# Side-chain substitutions in a minibinder against a PTS EIIA type-2 domain

The binder covered a surface where a target helix ran beside a patch of loops and short strands, mixing hydrophobic, polar and charged side chains. The target was a PTS EIIA type-2 domain-containing protein from a Lentisphaerota bacterium, and the binder had 73 residues.

Target sequence: MDACRVLTERCLVRFDPAGDDLYAVIETLADAAVATGLLPQAGRDEAVQAVLKREQSGSTVMPDGIAFPHGRTGVVSQLAAVLGVFRHGHGTAEPASGSPVWLVALIFVPIDAAGNGHIHFLARLSQRLIKPDVLACLRAATREEEVLAALCA

Starting binder: MIKKEILALDEESIEEIADILEKSGVDAIIREDDEYITIYPNKGNKIFNLEKGKRYSLEIDEDKNLSIEKIEN

Here is the predicted structure of the unmutated complex.
């Protein structure tokens, strides 16, 4: 399992992404992935719909305000992630349930065997996100590299 | 139907649980802290809190429902 490789090679970070709810934030993060080449433009709508469908079937919002929206799609050949960090905007990405969200980890999962590690990847990410020193780093971070390094270590 | 016994302990046990879930087509989020491994399955509204150092029976039925029971010794 290569969580650090995904974080260093196939992940990007956006601070305070636009969106009135989690679904809108997912679309904003997906558009950022298209703009940087992490997600192909021609497959953007398919990939987003897979994530929204999964979120609708069972919310990925956790009690600590971290959401892990993810979906299986043939649009990607490897796991890819887009992290939305809300530095002052708890509640900006609230789902219909009203839970405040400060971090959105959007994950695109390949359909085939290359996607068989998504539960592992989410678990590794979550292990970092419970550590107080990692959370302090994320709260102070102003650059993508700082966020990714804190999660990778 | 899948049935497995798991010692809830560390990264290896999380990898084992994740592998069973993925191979069974069960989506879930697994989280960990110093005392527990917590499983949030997509299907159903049950959350499973596995105390580290304890053994559990993990079962997935034909409808992809996950159940986890502590094994008392």
């Amino acid at each position: 399992m290569d969580a650090c490789r995904v974080l260093t090679e196939r992940c990007l970070v956006r601070f305070d992404p636009a969106g009135d709810d989690l679904y809108a934030v997912i679309e904003t993060l997906a558009d950022a992935a298209v703009a940087t080449g992490l997600l192909p433009q021609a497959g953007r709508d398919e990939a987003v719909q897979a994530v929204l469908k999964r979120e609708q079937s069972g919310s990925t919002v956790m009690p600590d305000g971290i959401a892990f929206p993810h979906g299986r799609t043939g649009v990607v050949s490897q796991l890819a992630a887009v992290l939305g960090v809300f530095r002052h905007g708890h509640g900006t990405a609230e789902p219909a349930s009203g839970s405040p969200v400060w971090l959105v980890a959007l994950i695109f999962v390949p359909i085939d065997a290359a996607g068989n590690g998504h539960i592992h990847f989410l678990a590794r990410l979550s292990q970092r996100l419970i550590k107080p020193d990692v959370l302090a780093c994320l709260r102070a971070a102003t650059r993508e590299e700082e966020v990714l390094a804190a999660l990778c270590a | 139907m899948i049935k497995k016994e798991i010692l809830a302990l560390d990264e290896e046990s999380i990898e084992e649980i994740a592998d069973i879930l993925e191979k069974s087509g069960v989506d879930a989020i697994i989280r960990e802290d110093d005392e527990y491994i917590t499983i949030y399955p997509n299907k159903g509204n049950k959350i499973f809190n596995l105390e580290k150092g304890k053994r559990y029976s993990l079962e997935i039925d034909e409808d992809k429902n996950l159940s986890i029971e502590k094994i008392e010794n």

All structures and outcomes here were computed, and no affinity was measured. Each variant was built on and compared with the best design so far, called the reference. Residues mentioned below with numbers under 50 are the binder's, and those over 50 are the target's.

## 1. E11Q + R31E

This pair was predicted to diminish binding greatly, and no reliable pose emerged. In the reference, Glu11 on the binder's first helix formed a salt bridge with target Arg124, and Arg31 on its second strand formed one with Asp64. Glutamine removed one charge, while Glu31 would probably repel Asp64.

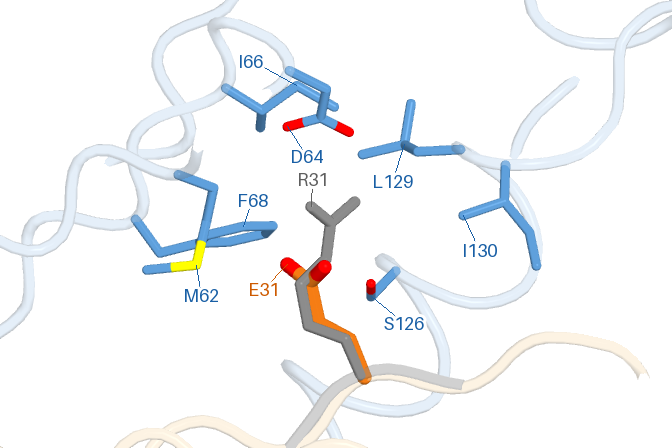
R31E overlaid on the reference pose near Met62, Asp64 and Ser126, with the old side chain gray, the new one orange and target residues blue. In every panel, a dashed line is a polar contact in that particular model; the discussion ignores those that don't recur across predictions.

## 2. I14T + E22F + I29K

The variant underperformed badly in silico and could not be placed confidently. Ile14 had only grazed the target, but helical Glu22 had hydrogen-bonded to the backbone of His118 and Ile119, which a phenylalanine side chain cannot do. Lys29 would also put a charge where the strand's isoleucine had nestled against Thr60, Met62, Phe68 and His70.

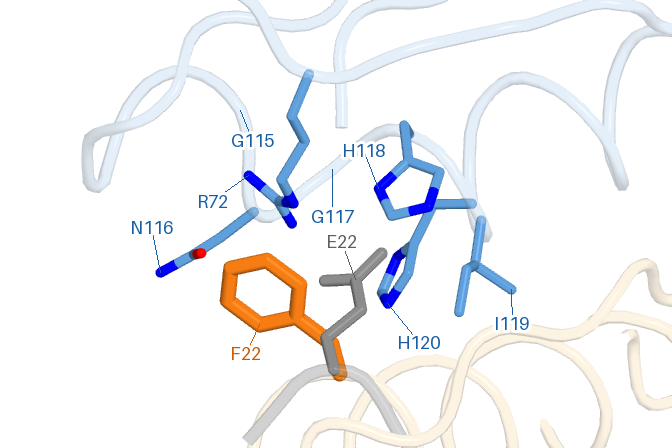
E22F overlaid on the reference pose near Gly117, His118 and Ile119.

## 3. E15Y + R31T + E32H

These substitutions were expected to hurt binding. Tyr15 traded contact with target His120 for Ala123 and Gln127, and His32 lay against Ser126 and Gln127. Thr31 still touched Met62 and Ser126 but lacked the Asp64 salt bridge and the Ser126 hydrogen bond, while Leu21 left Ile119. The new contacts apparently did not cover the losses.

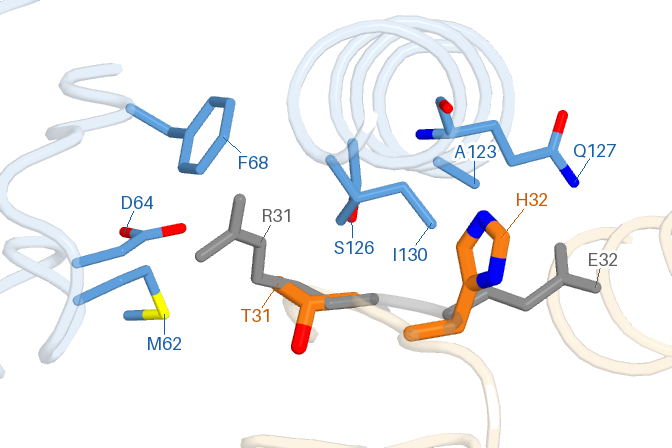
R31T and E32H near Asp64, Ser126 and Gln127.

## 4. D19S + E22G + D27Q

A large drop in binding was predicted, with no dependable pose. Asp19 had been peripheral, but Gly22 removed the backbone-binding carboxylate and may have weakened the helix. In a binder loop, Asp27 had paired with target Arg54 and hydrogen-bonded to His70 and His118, and neutral glutamine could not supply that salt bridge.

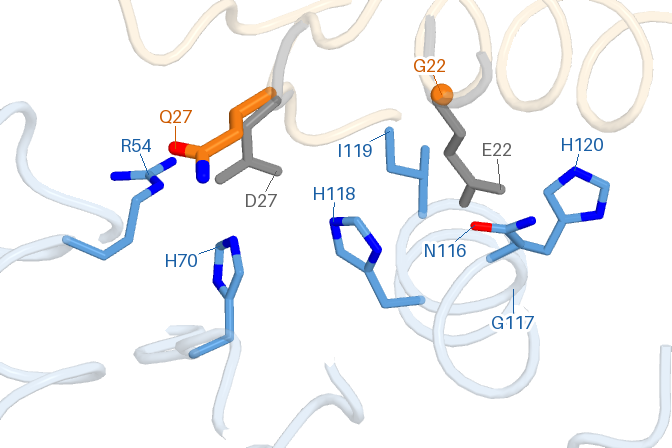
D27Q and E22G overlaid on the reference pose near Arg54, His70 and His118.

## 5. R31V + Y40V

The double valine variant fell far behind in silico, and its placement was uncertain. Arg31 and Tyr40, on the binder's second and third strands, had both rested on target Met62. Valine suits strands, but its short side chain probably covered less of the methionine and offered Asp64 no partner.

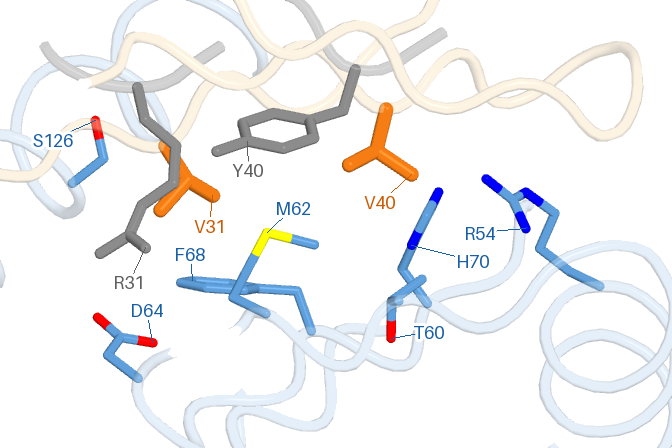
R31V and Y40V near Met62, Asp64 and Phe68.

## 6. E15Q + R31L

Binding was predicted to diminish sharply, again without a trustworthy pose. Gln15 was a mild change at the His120 contact. Leucine could mimic the hydrophobic stem of Arg31 but not the tip that engaged Asp64 and Ser126, making it the likelier cause.

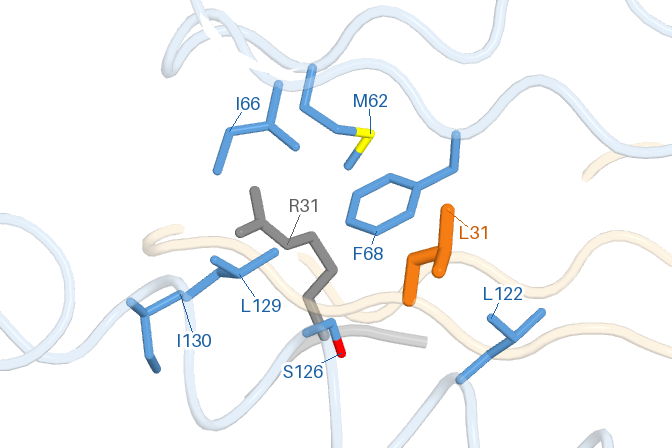
R31L near Met62, Phe68 and Ser126.

## 7. E22A + D27E + I30V

This combination was expected to hurt substantially and yielded no convincing complex. Ala22 lacked the carboxylate that had bound the target backbone, and Val30 shortened a side chain touching Ile119. Glu27 kept its charge but may have been too long for the site between Arg54 and the histidines.

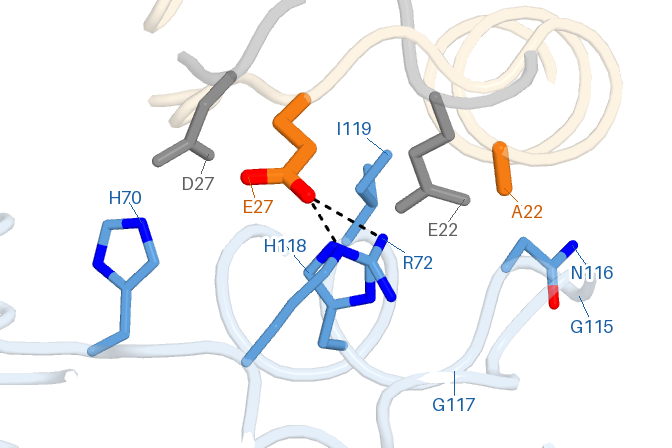
E22A and D27E near His70, Gly117 and His118.

## 8. E15L + N42E

The variant outperformed the reference in silico and replaced it. Leu15 kept the contact with target His120. In a binder loop, Glu42 retained asparagine's hydrogen bond to Ser57 and contact with Arg54, but lost the hydrogen bonds to Arg54 and the Gly58 backbone. A negative charge beside Arg54 plausibly helped, although neither substitution was tested alone.

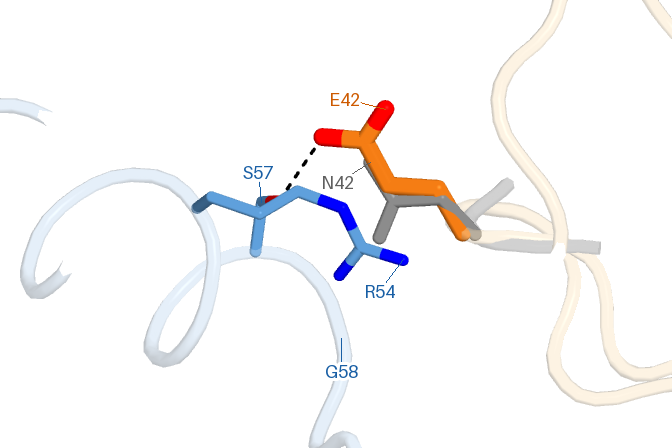
N42E near Arg54, Ser57 and Gly58.

## 9. I14V + I20L

These conservative helix substitutions were predicted to boost binding and were carried forward. Val14 only brushed target His120 and Ala123, much as isoleucine had brushed Ala123, and position 20 made no consistent contact before or after. The contacts did not explain the gain.

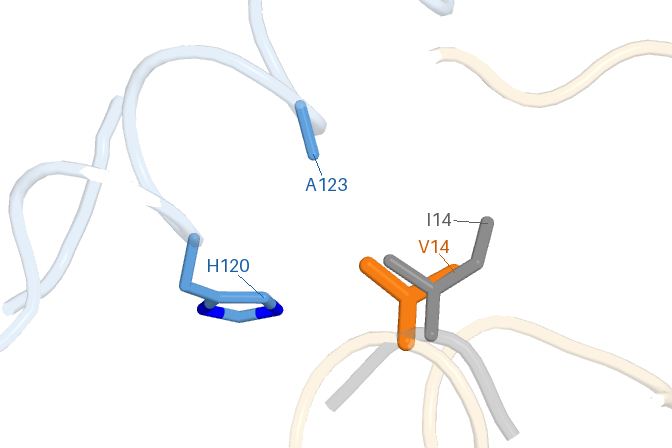
I14V near His120 and Ala123.

## 10. E11K + E22Q

The pair underperformed in silico. Lys11 replaced the salt bridge to target Arg124 with a close approach of like charges. Gln22 kept a hydrogen bond to the Gly117 backbone but lost the one to His118 and the contact with Ile119. Those backbone groups lie at the start of a target helix, where a negative charge is generally favorable.

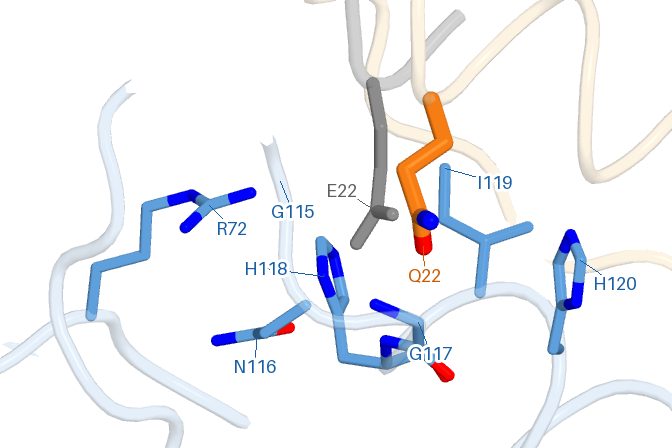
E22Q near Gly117, His118 and Ile119.

## 11. E22A + V26Q

This variant was expected to hurt binding. Ala22 touched target Gly115 and Asn116 but made none of glutamate's backbone hydrogen bonds, and Ala18 slipped off His120. Loop position 26 stayed at the fringe of Ile119 with either residue, so the missing carboxylate seemed the likelier explanation.

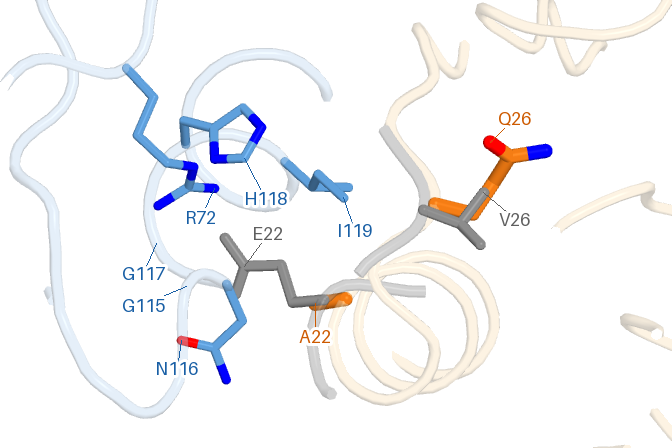
E22A and V26Q near Gly115, Asn116 and Ile119.

## 12. E11D + L20I + R31A

Predicted binding fell steeply. The shorter Asp11 no longer reached target Arg124, while Ile20 remained off the interface. Ala31 merely grazed Ser126, giving up the Asp64 salt bridge, the Ser126 hydrogen bond and packing against Met62 and Ile130. Glu22 also lost its bond to Gly117, so the damage spanned both helix and strand.

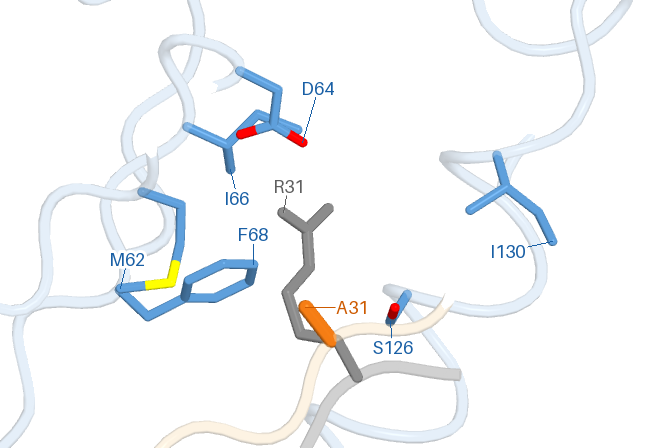
R31A near Met62, Asp64, Ser126 and Ile130.

## 13. A18D + D27L

The variant performed far worse in silico, with no credible pose. Helical Ala18 had fitted against target Ile119 and His120, where aspartate would add bulk and a poorly solvated charge. Leu27 made the opposite exchange, offering hydrocarbon to the polar Arg54, His70 and His118.

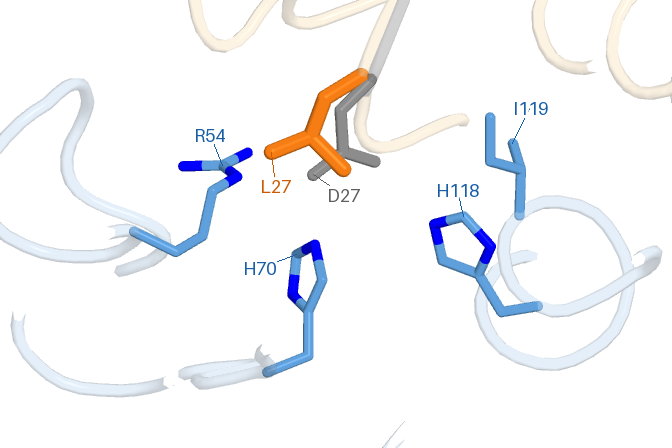
D27L overlaid on the reference pose near Arg54, His70 and His118.

## 14. A8K + L15D

Predicted binding was essentially unchanged, and the reference was retained. Lys8, on the first strand, made no lasting target contact. Asp15 added a hydrogen bond to His120, as did Asp19, but Glu11 lost its salt bridge with Arg124. The gains and the loss may have cancelled.

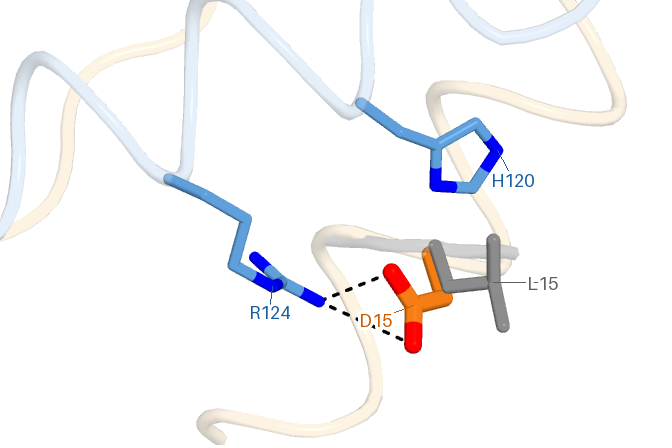
L15D near His120 and Arg124.

## 15. I30F + R31K

These substitutions were expected to hurt considerably. Phe30 still touched target Ile119 and gained a backbone hydrogen bond to Ser126. Lys31 preserved the Asp64 salt bridge and Met62 contact but lost arginine's interactions with Ser126 and Ile130. Positive charge alone may have been insufficient, though the bulky phenylalanine could also have been responsible.

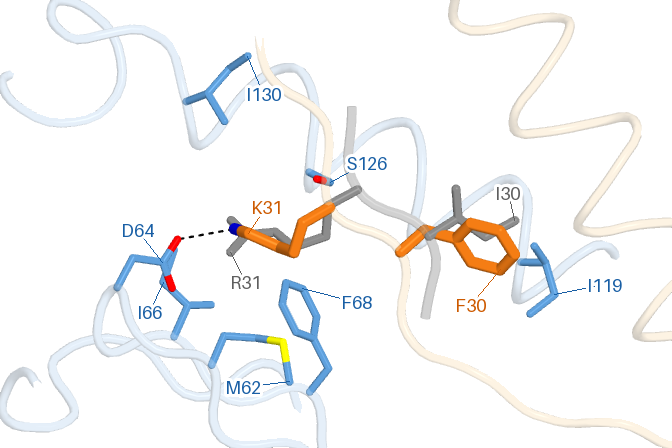
R31K and I30F near Asp64, Ile119 and Ser126.

## 16. E32Y + Y40L

The pair was predicted to diminish binding. Locally, contacts grew: Tyr32 settled against target Gln127, which glutamate had only skimmed in this reference, and Leu40 touched Thr60 as well as Met62. However, Ile29 left Met62, Glu22 lost its Gly117 bond and Glu11 its packing against Arg124, suggesting a less favorable fit overall.

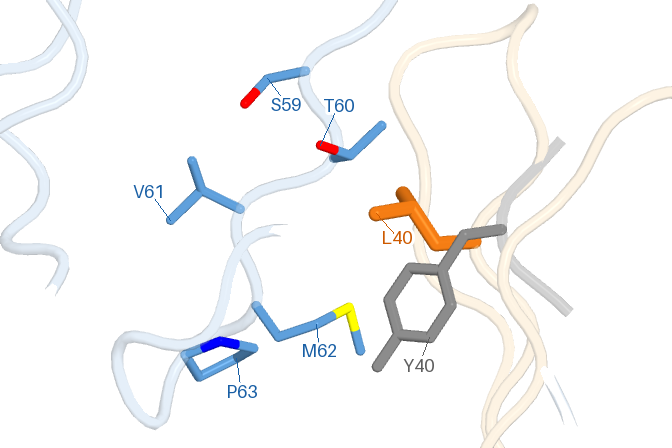
Y40L near Thr60, Met62 and Pro63.

## 17. L15D + P41A + I47T

This variant outperformed the reference in silico and was adopted. Asp15 and Asp19 again hydrogen-bonded to target His120, Glu22 gained a bond to its backbone, and this time the Glu11 salt bridge survived. Strand positions 41 and 47 had no persistent target contact before or after. They may have acted through the fold, so Asp15 could not take sole credit.

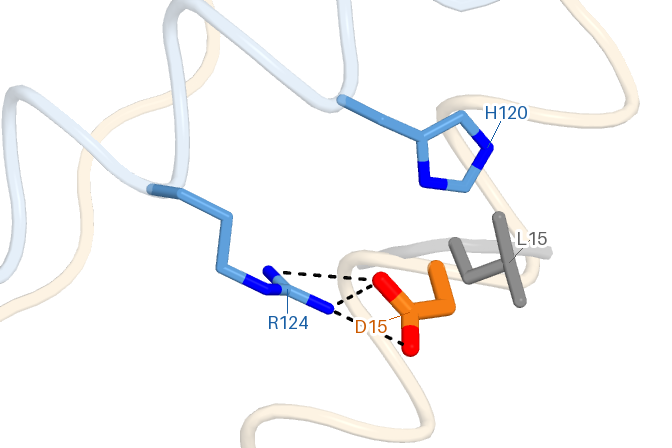
L15D near His120 and Arg124.

## The resulting design

Variant 17 was the best overall, with a confidently modelled interface and far better predicted binding than the start. Relative to the start, it carried I14V + E15D + I20L + P41A + N42E + I47T.

Final binder: MIKKEILALDEESVDEIADLLEKSGVDAIIREDDEYITIYAEKGNKTFNLEKGKRYSLEIDEDKNLSIEKIEN

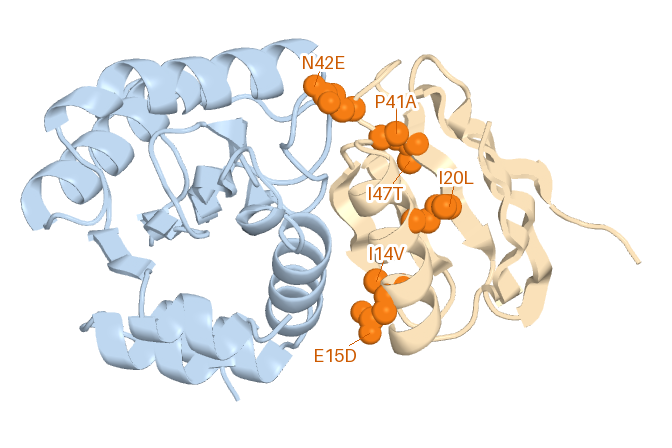
The final complex, with the target pale blue, the binder pale orange and side chains differing from the start as orange spheres.

## What the predictions favored for this target

The predictions favored acidic binder residues around a compact hydrophobic center. Glu22 bound the target backbone from Gly117 to His120, Asp27 engaged Arg54, His70 and His118, and Glu11 reached Arg124. In the final model, Glu42 also formed a salt bridge with Arg54, while Asp15 and Asp19 hydrogen-bonded to His120. The key basic residue was Arg31, which combined packing on Met62 with polar bonds to Asp64 and Ser126.

For the center, the models favored small Ala18 with Leu21 and Ile30 around target Ile119, Ile29 against Phe68, and Tyr40 on Met62. Position 15 was more tolerant, accepting leucine or aspartate.

Every variant altering position 11, 22, 27 or 31 fared worse in silico, even when the charge was conserved, as did those placing a charge at 18 or 29. Because substitutions always came in groups, these individual roles remained inferences. The predictions argued for preserving both the charge and the reach of the polar anchors, and against trading them for extra packing.